Interviewer: How does a small helical binder cover a greasy surface bordered by charged and polar groups? That is the problem at this site on a DUF1579 domain-containing protein from a Xanthomonadales bacterium.

The target sequence is MTIATLIVLPVLLAAPAGRCEHSLVGTWISDARATMSFNRQHAKLEDRQLQFLDSLMGRLRVEFSATEIHLHMPDFEVEIEGELEPFAGFEEHDSYRVLFCNAHMVVIEAGVPMIDEREARTYFFVDENSVWTYVGNNNPKLPDLHIREYFVRVRPDLLTP

The starting binder is DIEKKIEKKIEKIVKKVKKAAKKSGKDLKKVEKKIEKVLNFFESWGVDFILYRLFKIYNILLGFVKSS

The two are predicted to dock like this:
């Protein structure tokens, strides 16, 4: 008497860890010092554009979960041609997915809510806790201004007073 | 084309800002002057920067409308 017992084991497939050296998951804040240090030296910007950019940087907080991105900017003031202008803060939530990664970068797809488009965005890892991304459109017909924004990883509990 | 796409998006932003100004009782002449100033500044940066920063333009103009 031979009874063939068909055992179907659910195979728990662990995602291979081999290709993605770094993860965006966590909380990041715009790094005004690193950003402006790079852009003053390398970006193709005039002084008034650099002054505006300096007034803007350091305000954005980005939180990545496994599937969602959360953006936050406070109310503050920006400088436009020597005058301070109010900036209305915002919060936005969106989905994202990883399109590609390697030892140096992670490429995501996320929406641009005001524009009703999805775009690819590349984060270049300086190290586990520091990234930068290009500021601007990826259109090859437009000049590359070499503008970067740097972000530093933070612990969420260090952002609460 | 990219320039036409930008123009349409800027027109939508301007329309939203003017609507918010009307609702808030702001002087539309002053709001239109502010819109022109902000847009002229960003136009000097080139097309690719405007596209990436369109929601920043909206938030600046909305901040003006809401601040007073």
């Amino acid at each position: 008497m031979t009874i063939a017992t068909l055992i179907v084991l659910p195979v728990l497939l662990a995602a291979p860890a081999g290709r993605c050296e770094h993860s965006l998951v966590g909380t990041w804040i715009s790094d005004a010092r690193a950003t402006m240090s790079f852009n003053r030296q390398h970006a193709k910007l005039e002084d008034r554009q650099l002054q505006f950019l300096d007034s803007l940087m350091g305000r954005l907080r980005v939180e990545f979960s496994a599937t969602e991105i959360h953006l936050h900017m406070p109310d503050f003031e920006v400088e436009i041609e020597g005058e301070l202008e109010p900036f209305a803060g915002f919060e936005e939530h969106d989905s994202y997915r990883v399109l590609f990664c390697n030892a140096h970068m992670v490429v995501i797809e996320a929406g641009v809510p005001m524009i009703d488009e999805r775009e690819a965005r590349t984060y270049f890892f300086v190290d586990e806790n520091s990234v930068w991304t290009y500021v601007g459109n990826n259109n090859p017909k437009l000049p590359d201004l070499h503008i970067r924004e740097y972000f530093v990883r933070v612990r969420p509990d260090l952002l609460t007073p | 084309d990219i320039e036409k796409k930008i123009e349409k998006k800027i027109e939508k932003i301007v329309k939203k800002v003017k609507k918010a100004a009307k609702k808030s009782g702001k002087d539309l002449k002053k709001v239109e002057k502010k819109i022109e100033k902000v847009l002229n500044f960003f136009e000097s940066w080139g097309v690719d920067f405007i596209l990436y920063r369109l929601f920043k333009i909206y938030n600046i103009l909305l901040g003006f409308v809401k601040s007073s």

Designer: Its second and third helices supply most of the contact. All structures and binding effects here are computed estimates, untested by experiment.

Interviewer: I'm thinking about p.Phe42Ile with p.Asn59Phe for the binder. Worth it?

Designer: Not for binding; no change is expected. Ile42 meets the target's Phe52 as phenylalanine does. Phe59 keeps the backbone hydrogen bond to the target's Ala88 and extends to Phe90, but the pair brings no net benefit, so the starting design remains the current lead.

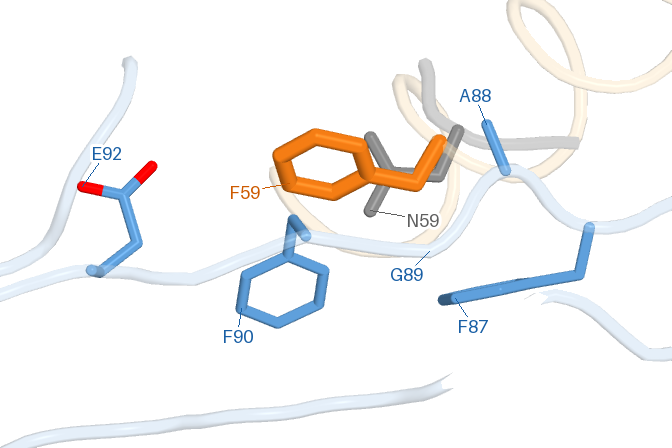
Binder p.Asn59Phe near target Phe87, Ala88 and Phe90, with the old side chain gray, the new one orange and target residues blue. Here and below, any dashes link polar atoms that lie close in one sampled model; some don't hold up in repeat predictions, and the text doesn't count them.

Interviewer: Does p.Lys56Tyr with p.Asn59Ser push affinity up or down?

Designer: Up, by a large predicted margin, making this mutant the current lead. Lys56 holds a charge among the target's nonpolar Leu56, Met73 and Phe87; tyrosine instead lays a ring against Phe52 and Leu56. Ser59 adds a hydrogen bond to the backbone of the target's Ala88. Both changes plausibly help, though this mutant cannot separate them.

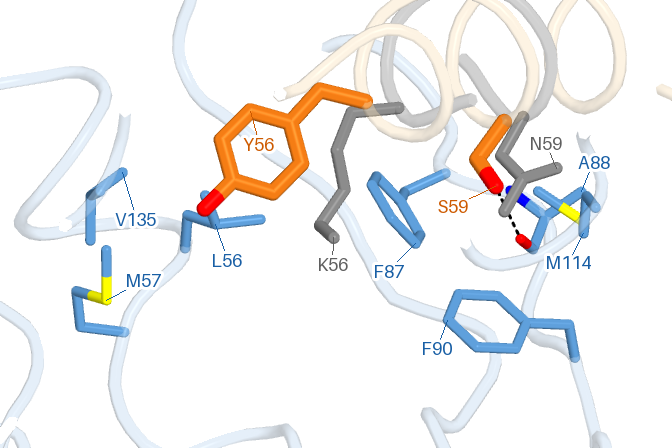
Binder p.Lys56Tyr and p.Asn59Ser near target Leu56, Phe87 and Ala88.

Interviewer: After p.Phe64Gln, how well does it bind?

Designer: Probably less well than the current lead. Phe64 only grazes the target's Pro86, while glutamine hydrogen-bonds to Glu85. Elsewhere, though, the binder's Arg53 loses its hydrogen bond to the target's Tyr134 backbone and sits near the like-charged Arg121, which may outweigh the gain.

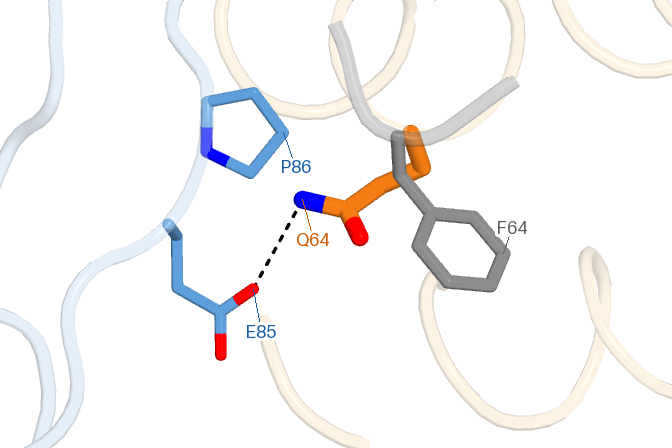
Binder p.Phe64Gln beside target Glu85 and Pro86.

Interviewer: Does p.Leu54Phe weaken binding?

Designer: Yes, severely, in the prediction. Leu54 rests against the target's Ile115, which the larger ring hardly reaches. The binder's Tyr56 also loses the target's Phe52, and Arg53 its backbone bond. I infer that a rigid ring fits poorly here, despite being hydrophobic.

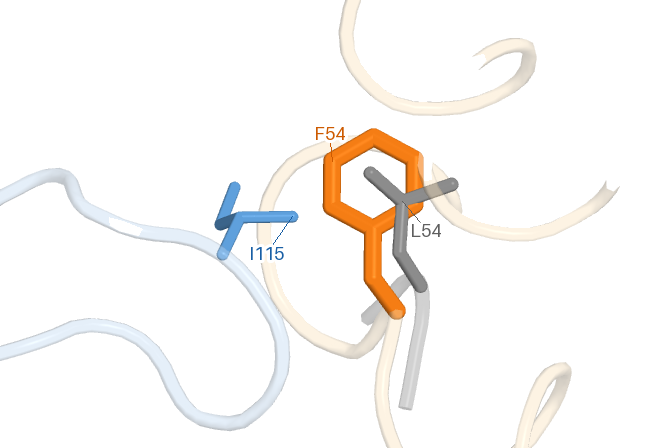
Binder p.Leu54Phe beside target Ile115.

Interviewer: Would you expect p.Leu54Glu with p.Tyr56Asn to help the binder engage?

Designer: No, it should hinder engagement greatly. Glu54 still touches the target's Ile115, but brings a charge to a greasy neighbor. Asn56 keeps the target's Leu56 and trades Phe52 for Phe87. Both substitutions make nonpolar contacts more polar, and either could be responsible.

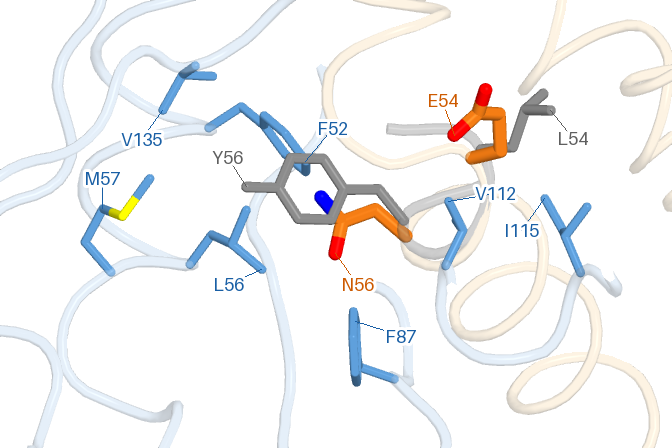
Binder p.Leu54Glu and p.Tyr56Asn near target Phe52, Leu56, Phe87 and Ile115.

Interviewer: Is p.Val47Pro worth making?

Designer: Probably, yes. A gain is predicted, and this becomes the current lead. Val47 has no consistent partner, whereas proline nestles against the target's Leu142. The binder's Lys5 also regains a salt bridge to the target's Glu117. Position 47 begins the third helix, where proline's restricted backbone often fits well.

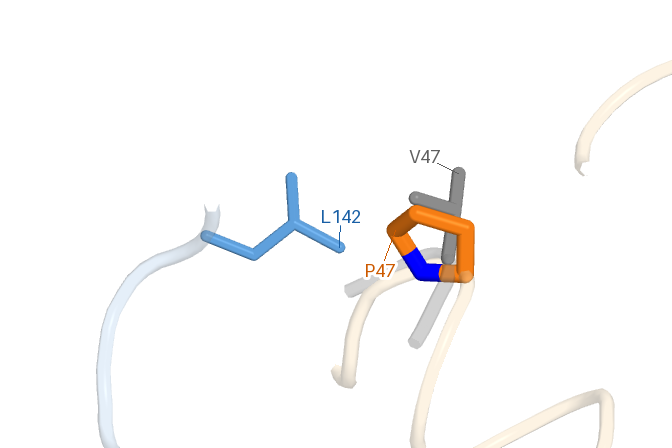
Binder p.Val47Pro beside target Leu142.

Interviewer: Which way does p.Phe55Pro move affinity?

Designer: Down, in the model. Phe55 spans the target's Phe90, Pro113 and Met114; proline keeps Pro113 but exchanges the others for Val112 and Ile115. The lost ring probably matters, and in mid-helix proline also removes an amide hydrogen that the helix normally uses.

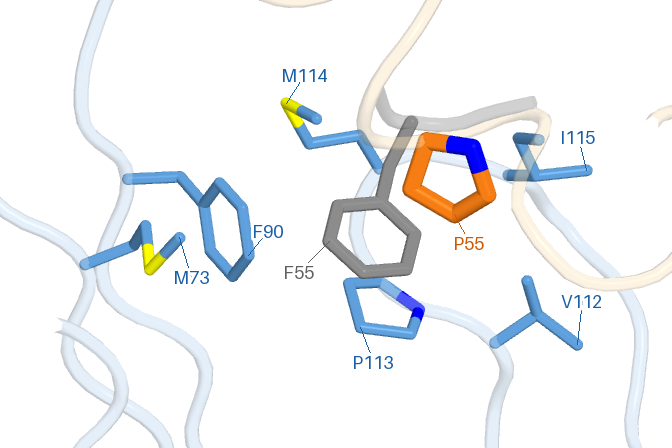
Binder p.Phe55Pro near target Phe90, Val112, Pro113, Met114 and Ile115.

Interviewer: How well does the binder hold on after p.Phe42Tyr?

Designer: Probably far less well. Both rings touch the target's Phe52, and although the binder's Lys5 loses its salt bridge, the contacts don't explain so large a drop. Perhaps the hydroxyl is unwelcome, since nonpolar isoleucine appears tolerated here in a double mutant.

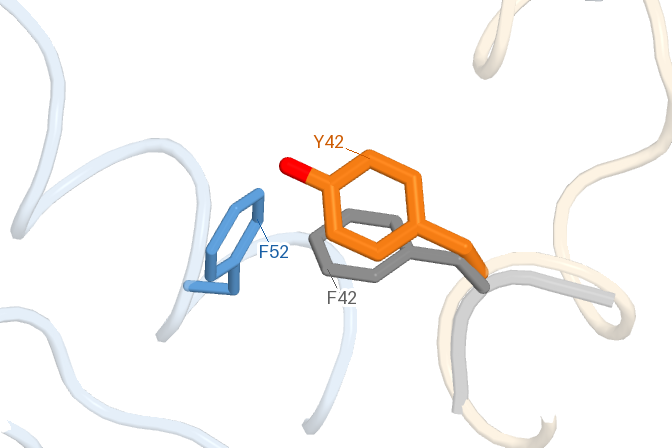
Binder p.Phe42Tyr beside target Phe52.

Interviewer: Is binding weakened by p.Phe41Arg?

Designer: Yes, a large loss is predicted. Phe41 lies among the target's Arg48, Phe52, Ile80 and Glu81. Arginine gives up the first two and forms salt bridges with Glu83 and Glu85. The binder shifts, and its Lys37 loses the bridge to Glu85. Exposed charge pairs seem a poor substitute for that ring.

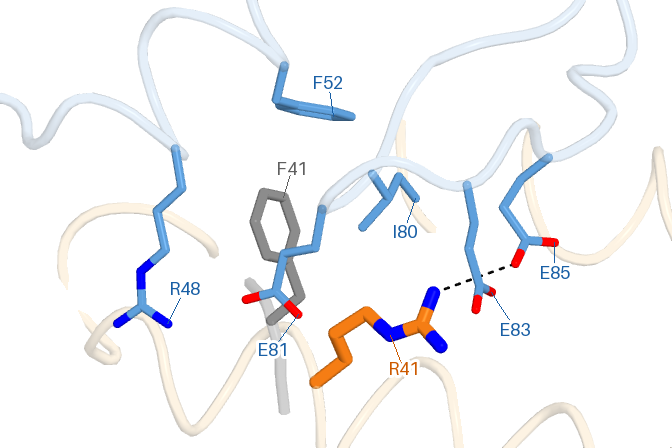
Binder p.Phe41Arg near target Phe52, Ile80, Glu83 and Glu85.

Interviewer: Should p.Ser59Ala help engagement?

Designer: No, it should hinder it. Alanine preserves contact with the target's Phe87 and the backbone-to-backbone bond with Ala88, but has no hydroxyl for serine's additional bond to that backbone. This single mutation suggests that the hydroxyl contributes in the current lead.

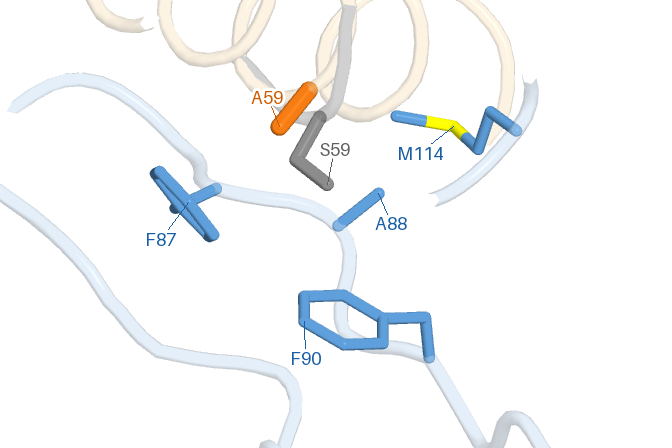
Binder p.Ser59Ala near target Phe87 and Ala88.

Interviewer: What about p.Arg53Gln? Worth it?

Designer: Probably not; binding is predicted to fall. Arg53 lies along the target's Val135 and hydrogen-bonds to the backbone of Tyr134. Glutamine keeps the Val135 contact but loses the bond, presumably because it is shorter.

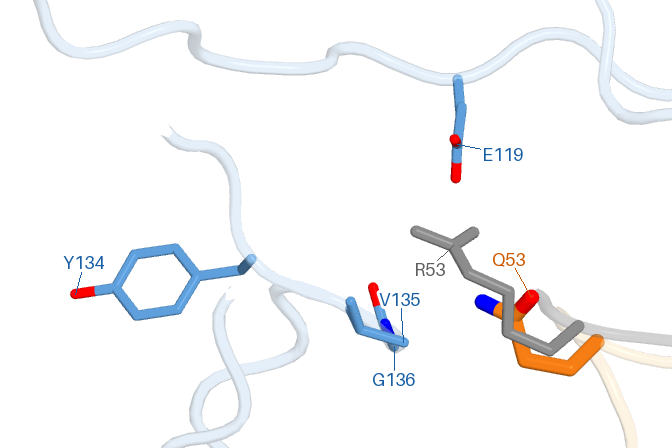
Binder p.Arg53Gln near target Tyr134 and Val135.

Interviewer: I'd welcome your opinion on p.Ile50Ala with p.Phe55Pro. Up or down?

Designer: Down, by prediction. Neither isoleucine nor alanine at 50 has a lasting target contact. Pro55 again lets go of the target's Phe90 and Met114. Since proline alone is also predicted to hurt, it is the likelier cause.

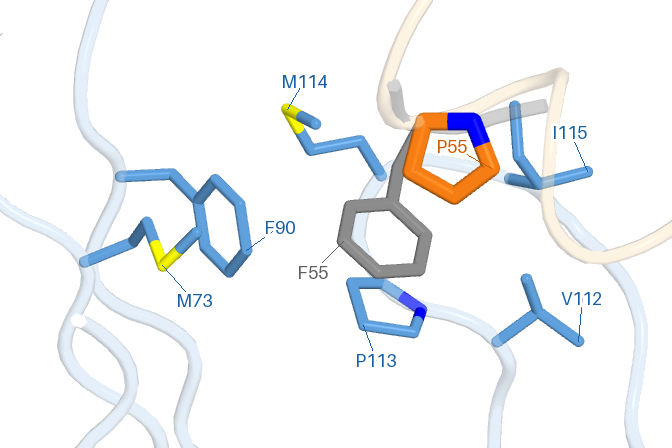
Binder p.Phe55Pro near target Phe90, Pro113 and Met114.

Interviewer: After p.Tyr56Arg, how does it bind?

Designer: Probably much less well. Arginine keeps the target's Leu56 and gains a salt bridge to Glu149, but abandons Phe52. Taken with the lysine and asparagine versions, this suggests that the greasy patch prefers an aromatic ring to a charged or amide group.

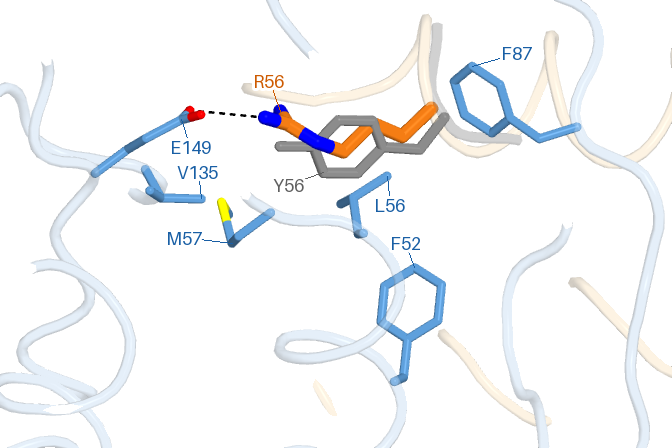
Binder p.Tyr56Arg near target Phe52, Leu56 and Glu149.

Interviewer: Does p.Arg53His weaken binding?

Designer: Yes, the model says it does. Like glutamine, histidine stays against the target's Val135 without bonding to the Tyr134 backbone. Two different replacements now point to arginine's long reach as the useful feature.

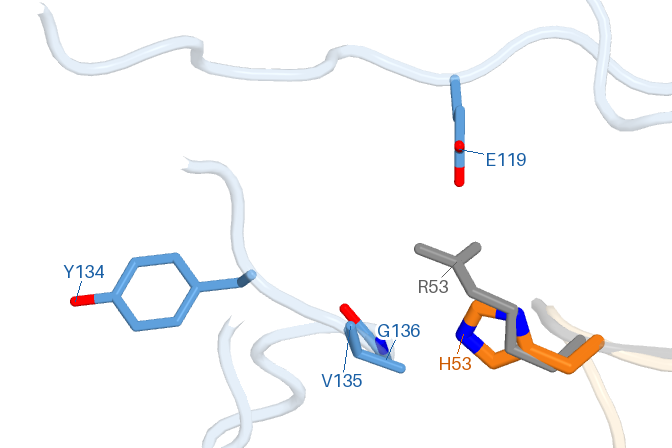
Binder p.Arg53His near target Tyr134 and Val135.

Interviewer: Would p.Tyr52Trp with p.Phe55Pro help the binder engage?

Designer: No, it should get in the way. The binder's Tyr52 touches the target's Glu119 and Asn137, while tryptophan moves to Val135 and Gly136. Pro55 once more forfeits the target's Phe90 and Met114, and the larger ring at 52 apparently cannot compensate.

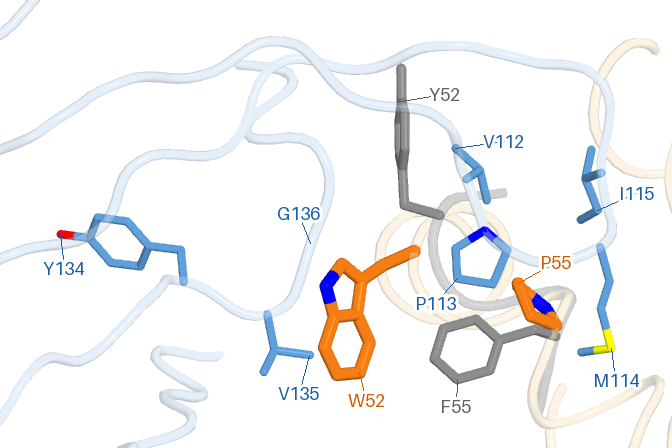
Binder p.Tyr52Trp and p.Phe55Pro near target Met114, Val135 and Gly136.

Interviewer: Is there anything to gain from p.Lys18Leu with p.Tyr52Trp?

Designer: Not in binding; no change is expected, and the current lead stays. Position 18, in the first helix, has no regular target partner either way. Trp52 here keeps the target's Glu119 and meets Val112 and Asn138 instead of Asn137. There seems to be room for either ring.

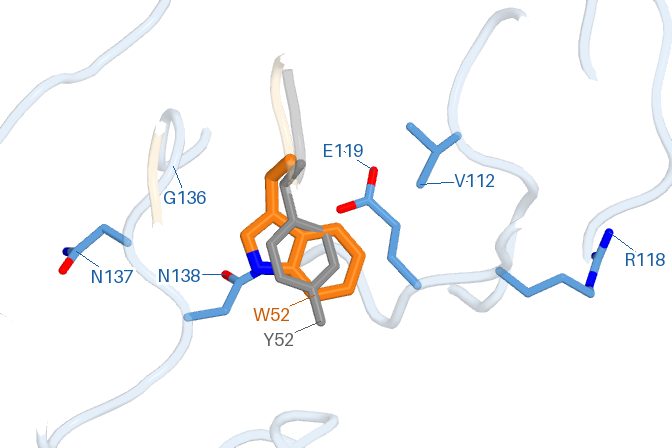
Binder p.Tyr52Trp near target Val112, Glu119 and Asn138.

Interviewer: Do p.Lys9Glu and p.Trp45Phe together raise or lower affinity?

Designer: Neither, it seems from the prediction, so they aren't kept. Glu9 still touches the target's Ile115 but loses lysine's salt bridge to Glu117. Phe45 retains the target's Leu45, Gln49, Phe52 and Ile147, missing only Leu53. The smaller ring may do most of tryptophan's job, and that bridge looks dispensable, though opposing effects could cancel.

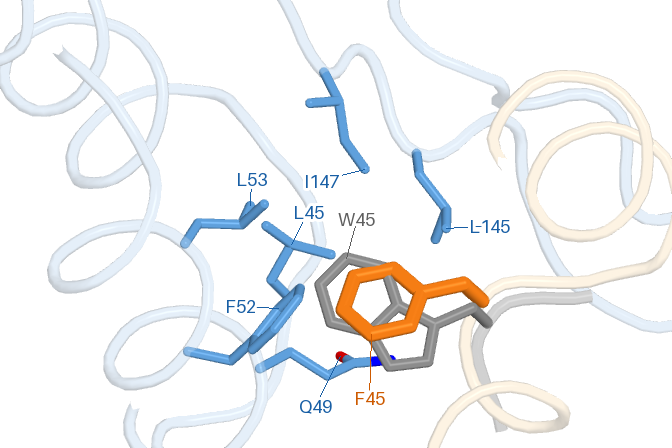
Binder p.Trp45Phe near target Leu45, Gln49, Phe52, Leu53 and Ile147.

Interviewer: How well does it bind with p.Asp48Glu?

Designer: Probably about as well as before, leaving the current lead unchanged. Asp48 touches the target's Asn137 and Asn139. Glutamate keeps both, reaches Leu142 and hydrogen-bonds to Asn139. Pulling the group out of water and fixing a longer side chain may cancel what that bond offers.

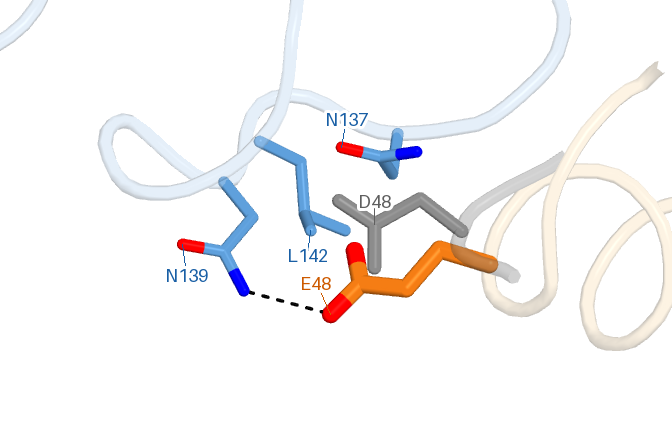
Binder p.Asp48Glu near target Asn137, Asn139 and Leu142.

Interviewer: Does p.Phe41Tyr with p.Phe49Leu weaken binding?

Designer: Yes, a loss is predicted. Tyr41 hydrogen-bonds to the backbone of the target's Arg48 but leaves Phe52. Leu49 keeps the target's Val135 and Ile147 and adds Gly136, while the binder's Ser59 loses its side-chain bond. Losing Phe52 echoes the arginine mutant at 41, but either mutation could be at fault.

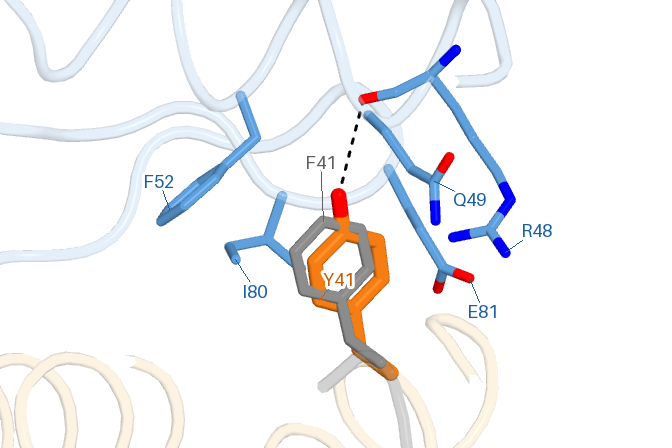
Binder p.Phe41Tyr near target Arg48, Phe52, Ile80 and Glu81.

Interviewer: Which design comes out best overall?

Designer: The one carrying p.Val47Pro, p.Lys56Tyr and p.Asn59Ser. It is predicted to bind far better than the start, with a confidently modeled interface.

Its sequence is DIEKKIEKKIEKIVKKVKKAAKKSGKDLKKVEKKIEKVLNFFESWGPDFILYRLFYIYSILLGFVKSS

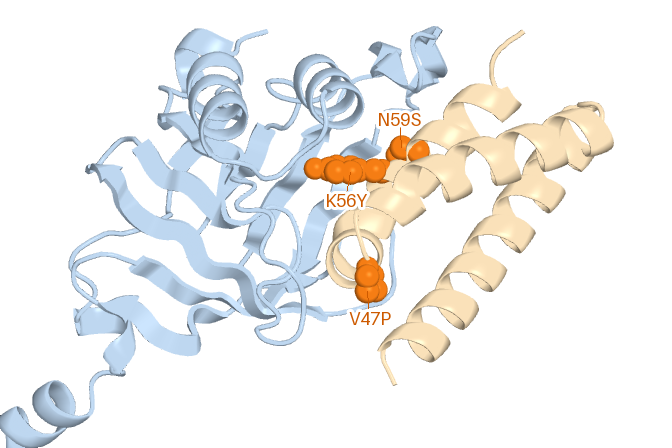
The final complex, with the target pale blue, the binder pale orange and side chains that differ from the start as orange spheres.

Interviewer: So what does this target want from a binder?

Designer: The predictions favor a well-fitted hydrophobic center. The binder's Phe41, Phe42, Trp45, Tyr56 and Ile60 surround the target's Phe52, with rings favored at 41 and 56, a nonpolar side chain at 42, and apparently either tryptophan or phenylalanine at 45. Leucine at 54 suits the target's Ile115, phenylalanine at 55 covers Phe90 and Met114, and proline at 47 starts its helix against Leu142.

Among polar groups, they favor two that bond to the target's backbone: the long Arg53 to Tyr134 and the small Ser59 to Ala88. Binder positions 48 and 52 look more forgiving.

They disfavor arginine at 41 or 56, a hydroxyl at 42, phenylalanine at 54, proline at 55 and glutamine at 64. Above all, they favor keeping the target's nonpolar surface covered over trading that cover for a new salt bridge or hydrogen bond.